A tryptophan in a loop is the most distinctive residue of this site on a bacterial prolyl aminopeptidase. Nearby helices present a mix of nonpolar, polar and charged side chains, and the starting binder is a helical minibinder of 75 residues. All structures and binding outcomes here are computed predictions, with nothing measured in an assay.

Target sequence: MSAVAEGFVPFRGYRTWYRVVGNGEESGKLPLLTVHGGPGASSDYLAPLEAIATTGRRVIFYDQLGGAGRSDQPSDPSLWTVDLYKDELATVLRALGLGRYHLLGSSWGGMLGMEHALTQPGGLASLVIASSPASMRQWVTEANRLRADLPVEVNETLLRHEAAGTTSDAEYQEAMLVFYRRHVCRLDPWPDCVTRTFARLEQHPEVYNTMNGPSEFFVTGTLKDWDIIRRLPEIRVPTLVISGEFDEATPAINRTVHEGIAGSESVILDGCSHMAFVEKPGEYAEIVDRFLGRVEAAIPARR

Starting binder: FRFLIKQLAQSSSPGGEADPESEEDLREAYRRLRSPEEARRLHRAFMEYYEEYERRGGTDFREAFLEFIRRRRSQ

Modelled complex:
Amino acid sequence: MSAVAEGFVPFRGYRTWYRVVGNGEESGKLPLLTVHGGPGASSDYLAPLEAIATTGRRVIFYDQLGGAGRSDQPSDPSLWTVDLYKDELATVLRALGLGRYHLLGSSWGGMLGMEHALTQPGGLASLVIASSPASMRQWVTEANRLRADLPVEVNETLLRHEAAGTTSDAEYQEAMLVFYRRHVCRLDPWPDCVTRTFARLEQHPEVYNTMNGPSEFFVTGTLKDWDIIRRLPEIRVPTLVISGEFDEATPAINRTVHEGIAGSESVILDGCSHMAFVEKPGEYAEIVDRFLGRVEAAIPARR
Amino acid sequence: FRFLIKQLAQSSSPGGEADPESEEDLREAYRRLRSPEEARRLHRAFMEYYEEYERRGGTDFREAFLEFIRRRRSQ
Repeated sequence: MSAVAEGFVPFRGYRTWYRVVGNGEESGKLPLLTVHGGPGASSDYLAPLEAIATTGRRVIFYDQLGGAGRSDQPSDPSLWTVDLYKDELATVLRALGLGRYHLLGSSWGGMLGMEHALTQPGGLASLVIASSPASMRQWVTEANRLRADLPVEVNETLLRHEAAGTTSDAEYQEAMLVFYRRHVCRLDPWPDCVTRTFARLEQHPEVYNTMNGPSEFFVTGTLKDWDIIRRLPEIRVPTLVISGEFDEATPAINRTVHEGIAGSESVILDGCSHMAFVEKPGEYAEIVDRFLGRVEAAIPARR
Repeated sequence: FRFLIKQLAQSSSPGGEADPESEEDLREAYRRLRSPEEARRLHRAFMEYYEEYERRGGTDFREAFLEFIRRRRSQ
């Protein structure tokens, strides 16, 4: 059984919670830092990625500040910016002594992972972009295309509440669940790690509301114009772009990211959606771990 | 809160038998919700309960939720 440790990293007068699975790295291996999505959720739904620690590396989780997890939750919407989260990620890396590392970012966490890679950090050995867009415009376009395939009464319910500004209504949330079951997690019932994540987010939605907005279809927050497609060629580290066949981060979104990053690998998992590491945890962990191993084998031995 | 009730009522447990008492408890909890404000209050109360459950070494989210709604019914 892999060792587990947790603690807090000081960040801007607050505390950022983290959890480390594994004791260290076998010779030639590097730790994996995971970055959760939302924005503003928690790392709970990433828990199946713990399995990657069994191959001889640490797997690290942290809850982004202000989000729904175990970090401090100051109520100040002006804090929730891409730049703040880039600084937090760098602070976590430094505090944990991660001089060389792999990074896996899920959804918003992959957007943040790309933003991190664009700073050209000396320690980043590879990037895994899990179910993440490079453009919020493309994200919204694809989400609305998928919505059009929902039962007509579900789609009409969603549109009605969006027009009325009543997206907090129970009817809207129930209609959203139809979309989530198709495109976010296709297991029935949802595993506890997924259910917990949504339960936390319901309790503390401030970051999600500030940066994203009411829903996947209706992005009105500060991320609405975020687009790094033209900067993707600047990402030079080995990169894996991985998503599900039915993912809300559609194959078209995967293709955009993959084609923008020279030398990157692309994987679409059959039958999976946004949380493929939950839906097919063994297969997912194996794909990611093999990619990390290939990167590690290509690193020159230097003193 | 409504999401949690619905999600947990859909639980199928092939290795465990269906529990008619648990399903009735979930249905009753749903019926008793009177307003969105009450649902938010109960959700907050449950999440506080769950954090303590985890500190005691608990690992079963479904059982924590059922335990919570059963205790609230007796109050």

Each trial modifies the best design so far, called the parent. Swaps are always in the binder.

## Trial 1

His43 goes to Arg and Ser74 to Ala. His43, in helix 3, hydrogen-bonds to the backbone of target Ala199 and touches Glu202 and Gln203; Ser74, in helix 4, has no lasting contact. The thing to know about this pair is that it strengthens the predicted interaction, and both swaps are kept.

Arg43 forms a salt bridge with target Glu202 and a hydrogen bond with Gln203. Its long, positive side chain probably suits this polar patch, although contacts also shift elsewhere, including loss of binder Lys6's bridge to target Glu174.

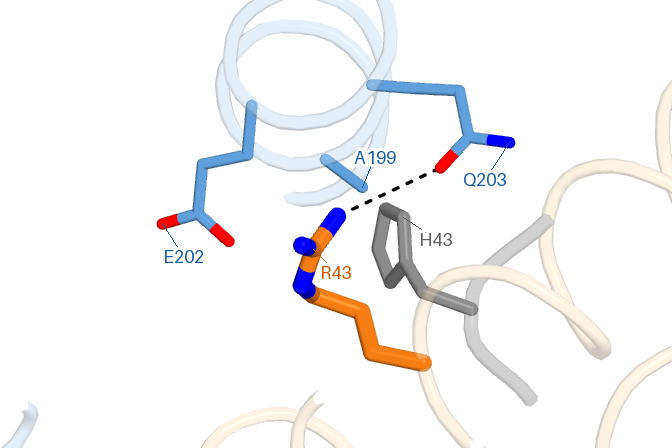
His43 to Arg near target Ala199, Glu202 and Gln203, with the old side chain gray, the new one orange and target residues blue. Here and below, any dashes link polar atoms that lie close in one sampled model; the discussion ignores those that don't recur across predictions.

## Trial 2

Leu4 goes to Ile, Gln10 to Lys and Ala29 to Val. In helix 1, Leu4 only grazes target Thr195 and Ala199, while Gln10 rests on Pro189. Ala29, in helix 2, makes no steady contact. Set against the parent, the variant shows superior predicted binding and replaces it.

Ile4 settles against target Thr195, Phe198 and Ala199. Lys10 keeps the Pro189 contact and pairs with target Asp188, despite the nearby positive Arg181. Closer packing and the new charge pair may both contribute.

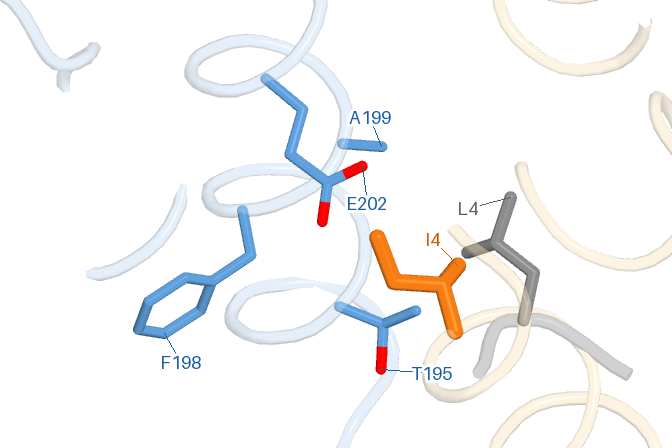
Leu4 to Ile, with target Thr195, Phe198, Ala199 and Glu202.

## Trial 3

Ile4 goes back to Leu and Lys10 to Met, altering the residues that face target Phe198 and Asp188, respectively. The predicted effect on binding, judged against the parent, is a reduction. The parent stays.

Leu4 retains isoleucine's partners and also reaches target Trp190. Met10 still touches target Pro189 but has no charge to offer Asp188, so the lost salt bridge seems the likelier cause.

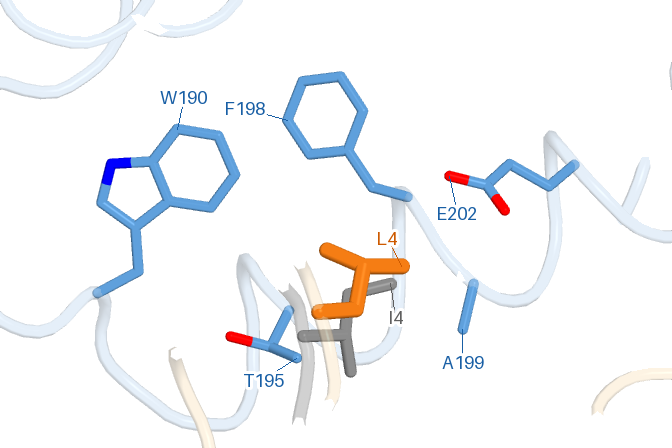
Ile4 to Leu, with target Trp190, Thr195, Phe198, Ala199 and Glu202.

## Trial 4

Gln7 goes to Lys and Leu8 to Asp, both in helix 1. Gln7 touches target Pro189 and hydrogen-bonds to the Trp190 backbone; Leu8 lies against target Thr195. This variant is expected to bind far less tightly than the parent and is dropped.

No reliable bound arrangement emerges. Plausibly, lysine substitutes poorly for the neutral amide, or aspartate puts a charge where nonpolar packing is needed.

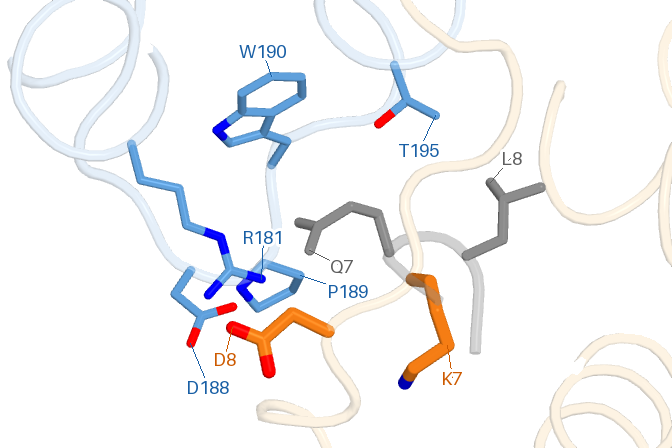
Gln7 to Lys and Leu8 to Asp, overlaid on the parent's pose, with target Arg181, Asp188, Pro189, Trp190 and Thr195.

## Trial 5

Phe3 goes to Ile and Glu51 to Arg. Phe3, in helix 1, lies against target Leu177, Arg181 and Trp190; Glu51, in helix 3, has no steady partner. If these swaps are made, binding is predicted to be better, and the variant becomes the parent.

Ile3 sits against target Gln173, Glu174 and Leu177. Binder Lys6 and Tyr30 now engage target Glu174, and binder Arg43 regains a bridge to Glu202 that lapsed in trial 2. The smaller side chain may let helix 1 seat better. Arg51 makes no steady contact, though its charge could act at a distance.

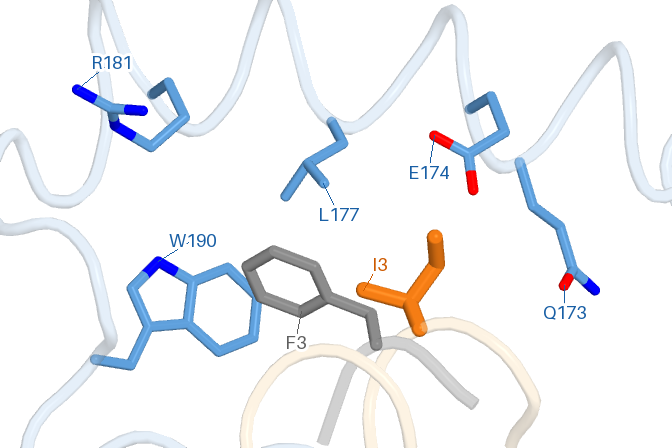
Phe3 to Ile, with target Gln173, Glu174, Leu177, Arg181 and Trp190.

## Trial 6

Lys6 goes to Arg and Tyr50 to Ile. Lys6, in helix 1, pairs with target Glu174; Tyr50, in helix 3, leans on target Arg196. Introduced into this binder, the swaps severely impair predicted binding and are discarded.

The binder cannot be placed with confidence. Since arginine preserves the charge, losing tyrosine's broad ring is the likelier problem, but neither swap is tested alone.

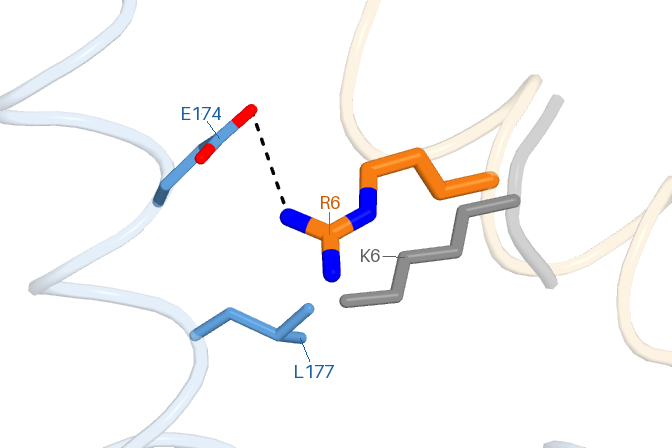
Lys6 to Arg, with target Glu174 and Leu177.

## Trial 7

Phe1 goes to Met, Ile3 to Val and Phe61 to Ile. Terminal Phe1 makes a backbone hydrogen bond to target Glu202, and Ile3 covers the target's Leu177 patch. Phe61, in helix 4, contacts target Thr195, Arg196 and Ala199, with a backbone hydrogen bond to Asp192. The thing to know is that this set greatly weakens the predicted interaction, so the parent stands.

The modelled complex is too uncertain to read. Smaller side chains at binder positions 3 and 61 may leave gaps.

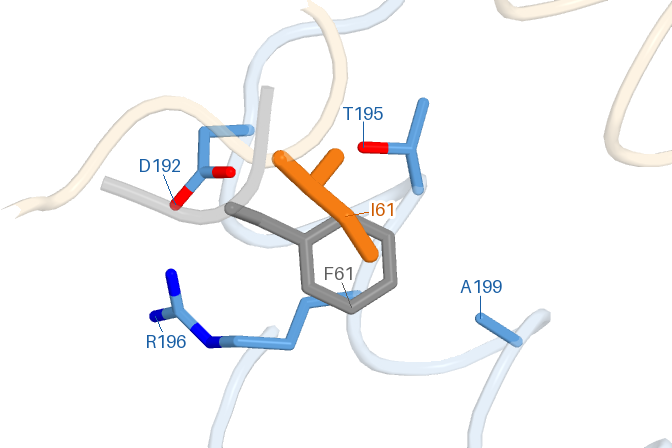
Phe61 to Ile, with target Asp192, Thr195, Arg196 and Ala199.

## Trial 8

Ile3 goes to Val, Arg43 to Ser and Leu66 to Val. Ile3 touches target Gln173, Glu174 and Leu177, and Arg43 bonds with target Glu202 and Gln203. Leu66, in helix 4, has no steady contact. Set against the parent, predicted binding is far inferior, and nothing is kept.

Val3 loses target Glu174, and Ser43 merely brushes Ala199 and Gln203. Short, neutral serine probably cannot replace arginine's polar bonds.

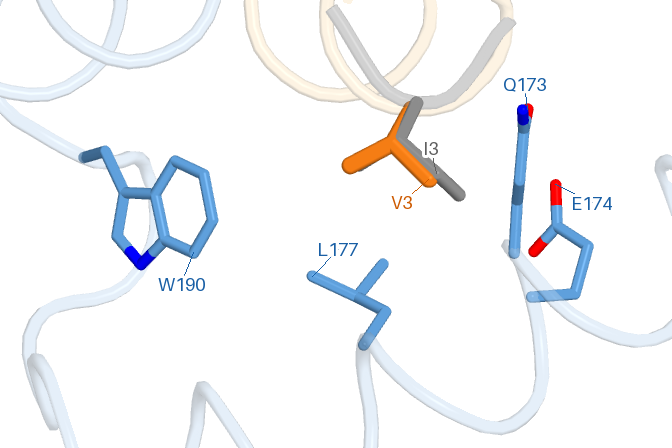
Ile3 to Val, with target Gln173, Glu174, Leu177 and Trp190.

## Trial 9

Ser11 goes to Ile and Phe61 to Trp. Ser11, in a loop, touches target Pro189; Phe61 covers target Thr195, Arg196 and Ala199. The effect on computed binding is a large reduction, leaving the parent in place.

There is no dependable pose to inspect. Tryptophan may be too bulky for phenylalanine's space, or branched isoleucine may strain the loop.

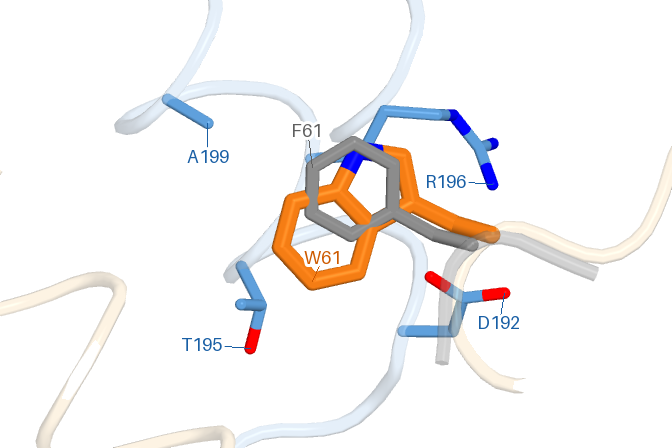
Phe61 to Trp, overlaid on the parent's pose, with target Asp192, Thr195, Arg196 and Ala199.

## Trial 10

Lys10 goes to Met and Arg43 to Phe. The old residues form salt bridges with target Asp188 and Glu202, respectively. The variant is expected to bind much less tightly than the parent and is set aside.

Met10 only skims the target, and Phe43 rests on target Ala199. Both bridges disappear, suggesting that nonpolar bulk is a poor substitute for charge here.

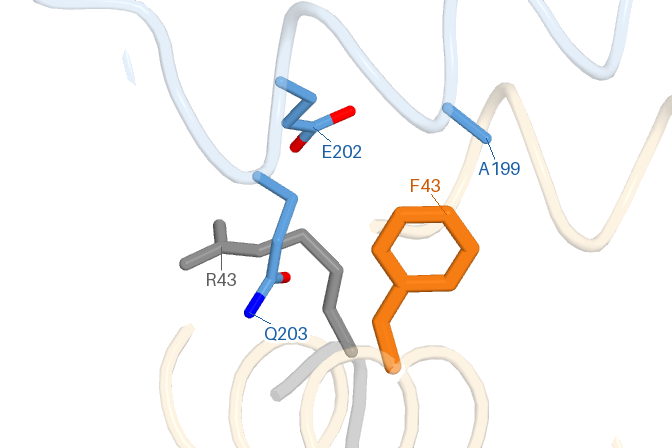
Arg43 to Phe, with target Ala199, Glu202 and Gln203.

## Trial 11

Arg2 goes to His and Arg43 to Thr. Arg2, in helix 1, touches target Ala170; Arg43 holds target Glu202 and Gln203. With these swaps, binding is predicted to be far poorer, so neither is retained.

His2 hydrogen-bonds to target Glu174, which binder Ile3 and Tyr30 no longer engage. Thr43 scarcely reaches arginine's partners. This again points toward a need for length and charge at position 43.

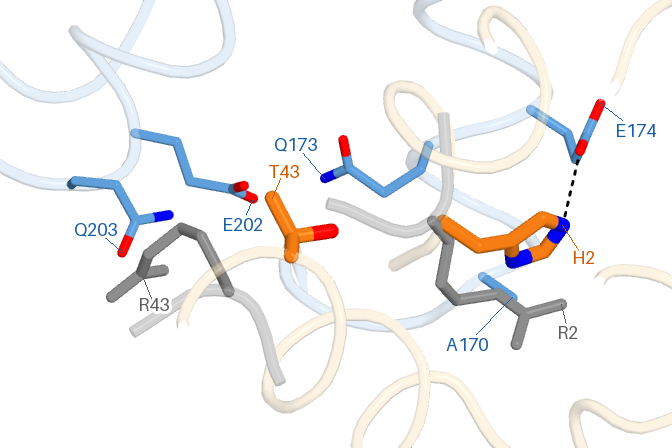
Arg43 to Thr and Arg2 to His, with target Ala170, Gln173, Glu174, Glu202 and Gln203.

## Trial 12

Arg41 goes to Glu in helix 3, with Leu66 to Val and Glu67 to Arg in helix 4. None of the old residues steadily touches the target. Introduced together, the swaps have essentially no effect on predicted binding, and the parent remains.

The new residues also stay off the interface, which probably explains the tolerance. Binder Glu54 gains a salt bridge with target Arg70, without evident benefit.

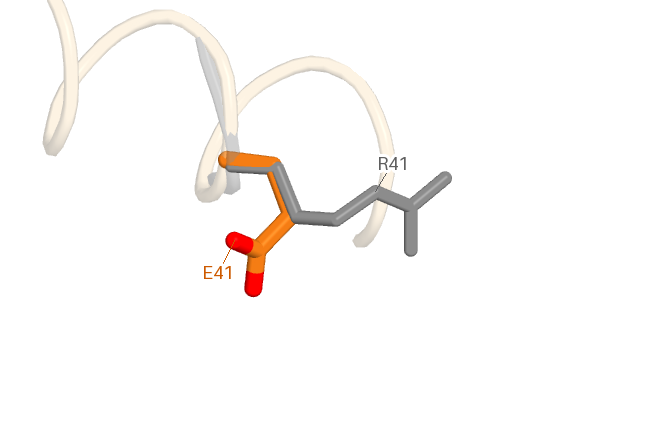
Arg41 to Glu, with no target residue near enough to draw.

## Trial 13

Leu8 goes to Val, Glu54 to Asp and Phe61 to Leu. Leu8 and Phe61 both touch target Thr195, while Glu54, in helix 3, pairs with target Arg200. The thing to know here is that the modelled interaction weakens sharply. The swaps are dropped.

The binder's placement is uncertain. Each swap shrinks a side chain while keeping it nonpolar or acidic, so reach and shape may matter as well as chemistry.

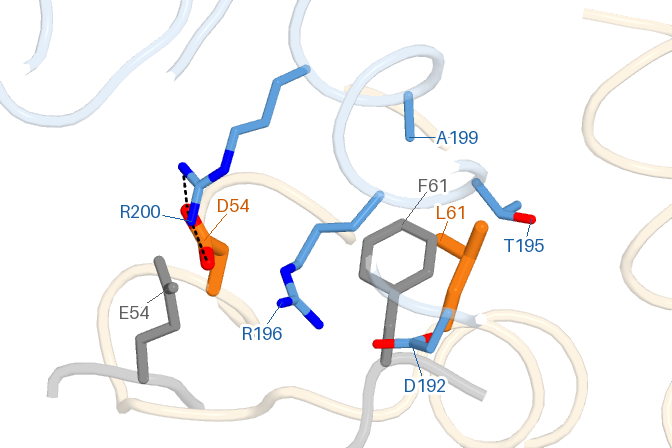
Phe61 to Leu and Glu54 to Asp, with target Asp192, Thr195, Arg196, Ala199 and Arg200.

## Trial 14

Lys6 goes to Glu and Tyr30 to Asp. Both old residues engage target Glu174, Lys6 by a salt bridge and Tyr30, from helix 2, by a hydrogen bond. Compared with the parent, predicted binding is inferior, and the parent stays.

Glu6 puts a negative charge beside target Glu174, and Asp30 makes no lasting contact. Repulsion and the lost bonds likely account for the decline.

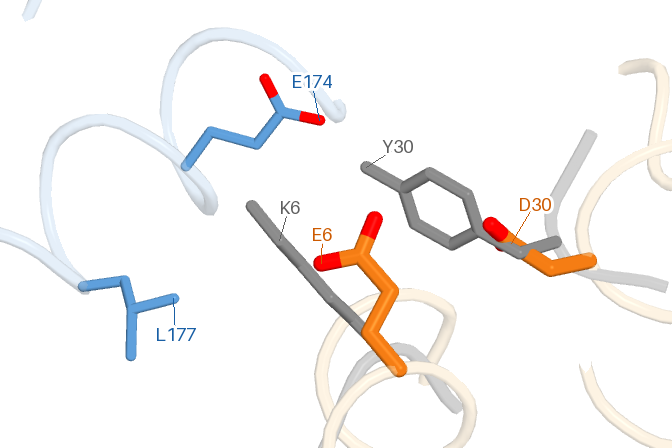
Lys6 to Glu and Tyr30 to Asp, with target Glu174 and Leu177.

## Trial 15

Gln7 goes to Ser, Met47 to Tyr and Tyr50 to Glu. Gln7 bonds to the target's Trp190 backbone. In helix 3, Met47 lies across target Ala199, Arg200 and Gln203, and Tyr50 against target Arg196. Judged against the parent, the predicted effect is a steep reduction in binding, and the variant is discarded.

No trustworthy complex results. Serine may be too short, tyrosine too rigid to replace methionine, or glutamate unable to pack like a ring.

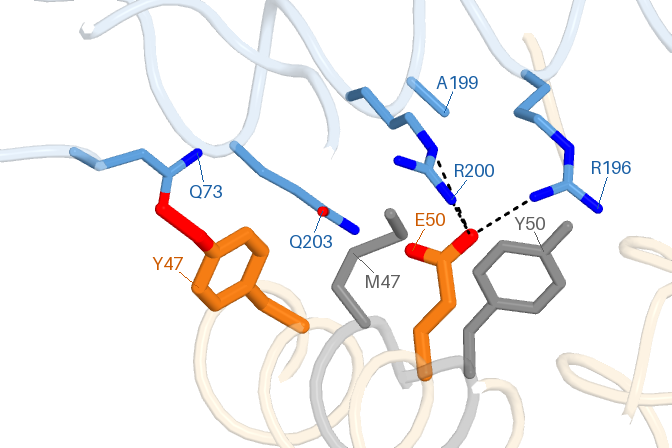
Met47 to Tyr and Tyr50 to Glu, with target Gln73, Arg196, Ala199, Arg200 and Gln203.

## The resulting design

The best design comes from trial 5 and is predicted to bind far better than the start, with a confidently modelled interface. It carries Phe3 to Ile, Leu4 to Ile, Gln10 to Lys, Ala29 to Val, His43 to Arg, Glu51 to Arg and Ser74 to Ala.

Final binder: FRIIIKQLAKSSSPGGEADPESEEDLREVYRRLRSPEEARRLRRAFMEYYREYERRGGTDFREAFLEFIRRRRAQ

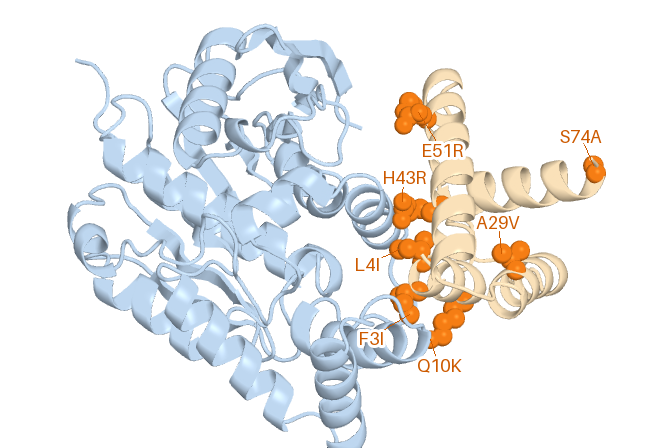
The whole final complex, target pale blue and binder pale orange, with side chains that differ from the start as orange spheres.

Because swaps always come in groups, preferences at single positions are inferences. The predictions favor long, positive binder side chains facing the target's acids: Arg43 at Glu202, Lys10 at Asp188, and Lys6 at Glu174, supported by Tyr30. For packing, they favor isoleucine at binder positions 3 and 4, against target Leu177 and Phe198. They also favor keeping binder Gln7's amide at the target's Trp190 backbone, and binder Leu8, Met47, Tyr50, Glu54 and Phe61 along the target helix from Asp192 to Gln203.

The predictions argue against short or nonpolar residues at binder position 43, removing the charge at 10, placing acids beside target Glu174, and making binder Phe61 either smaller or larger.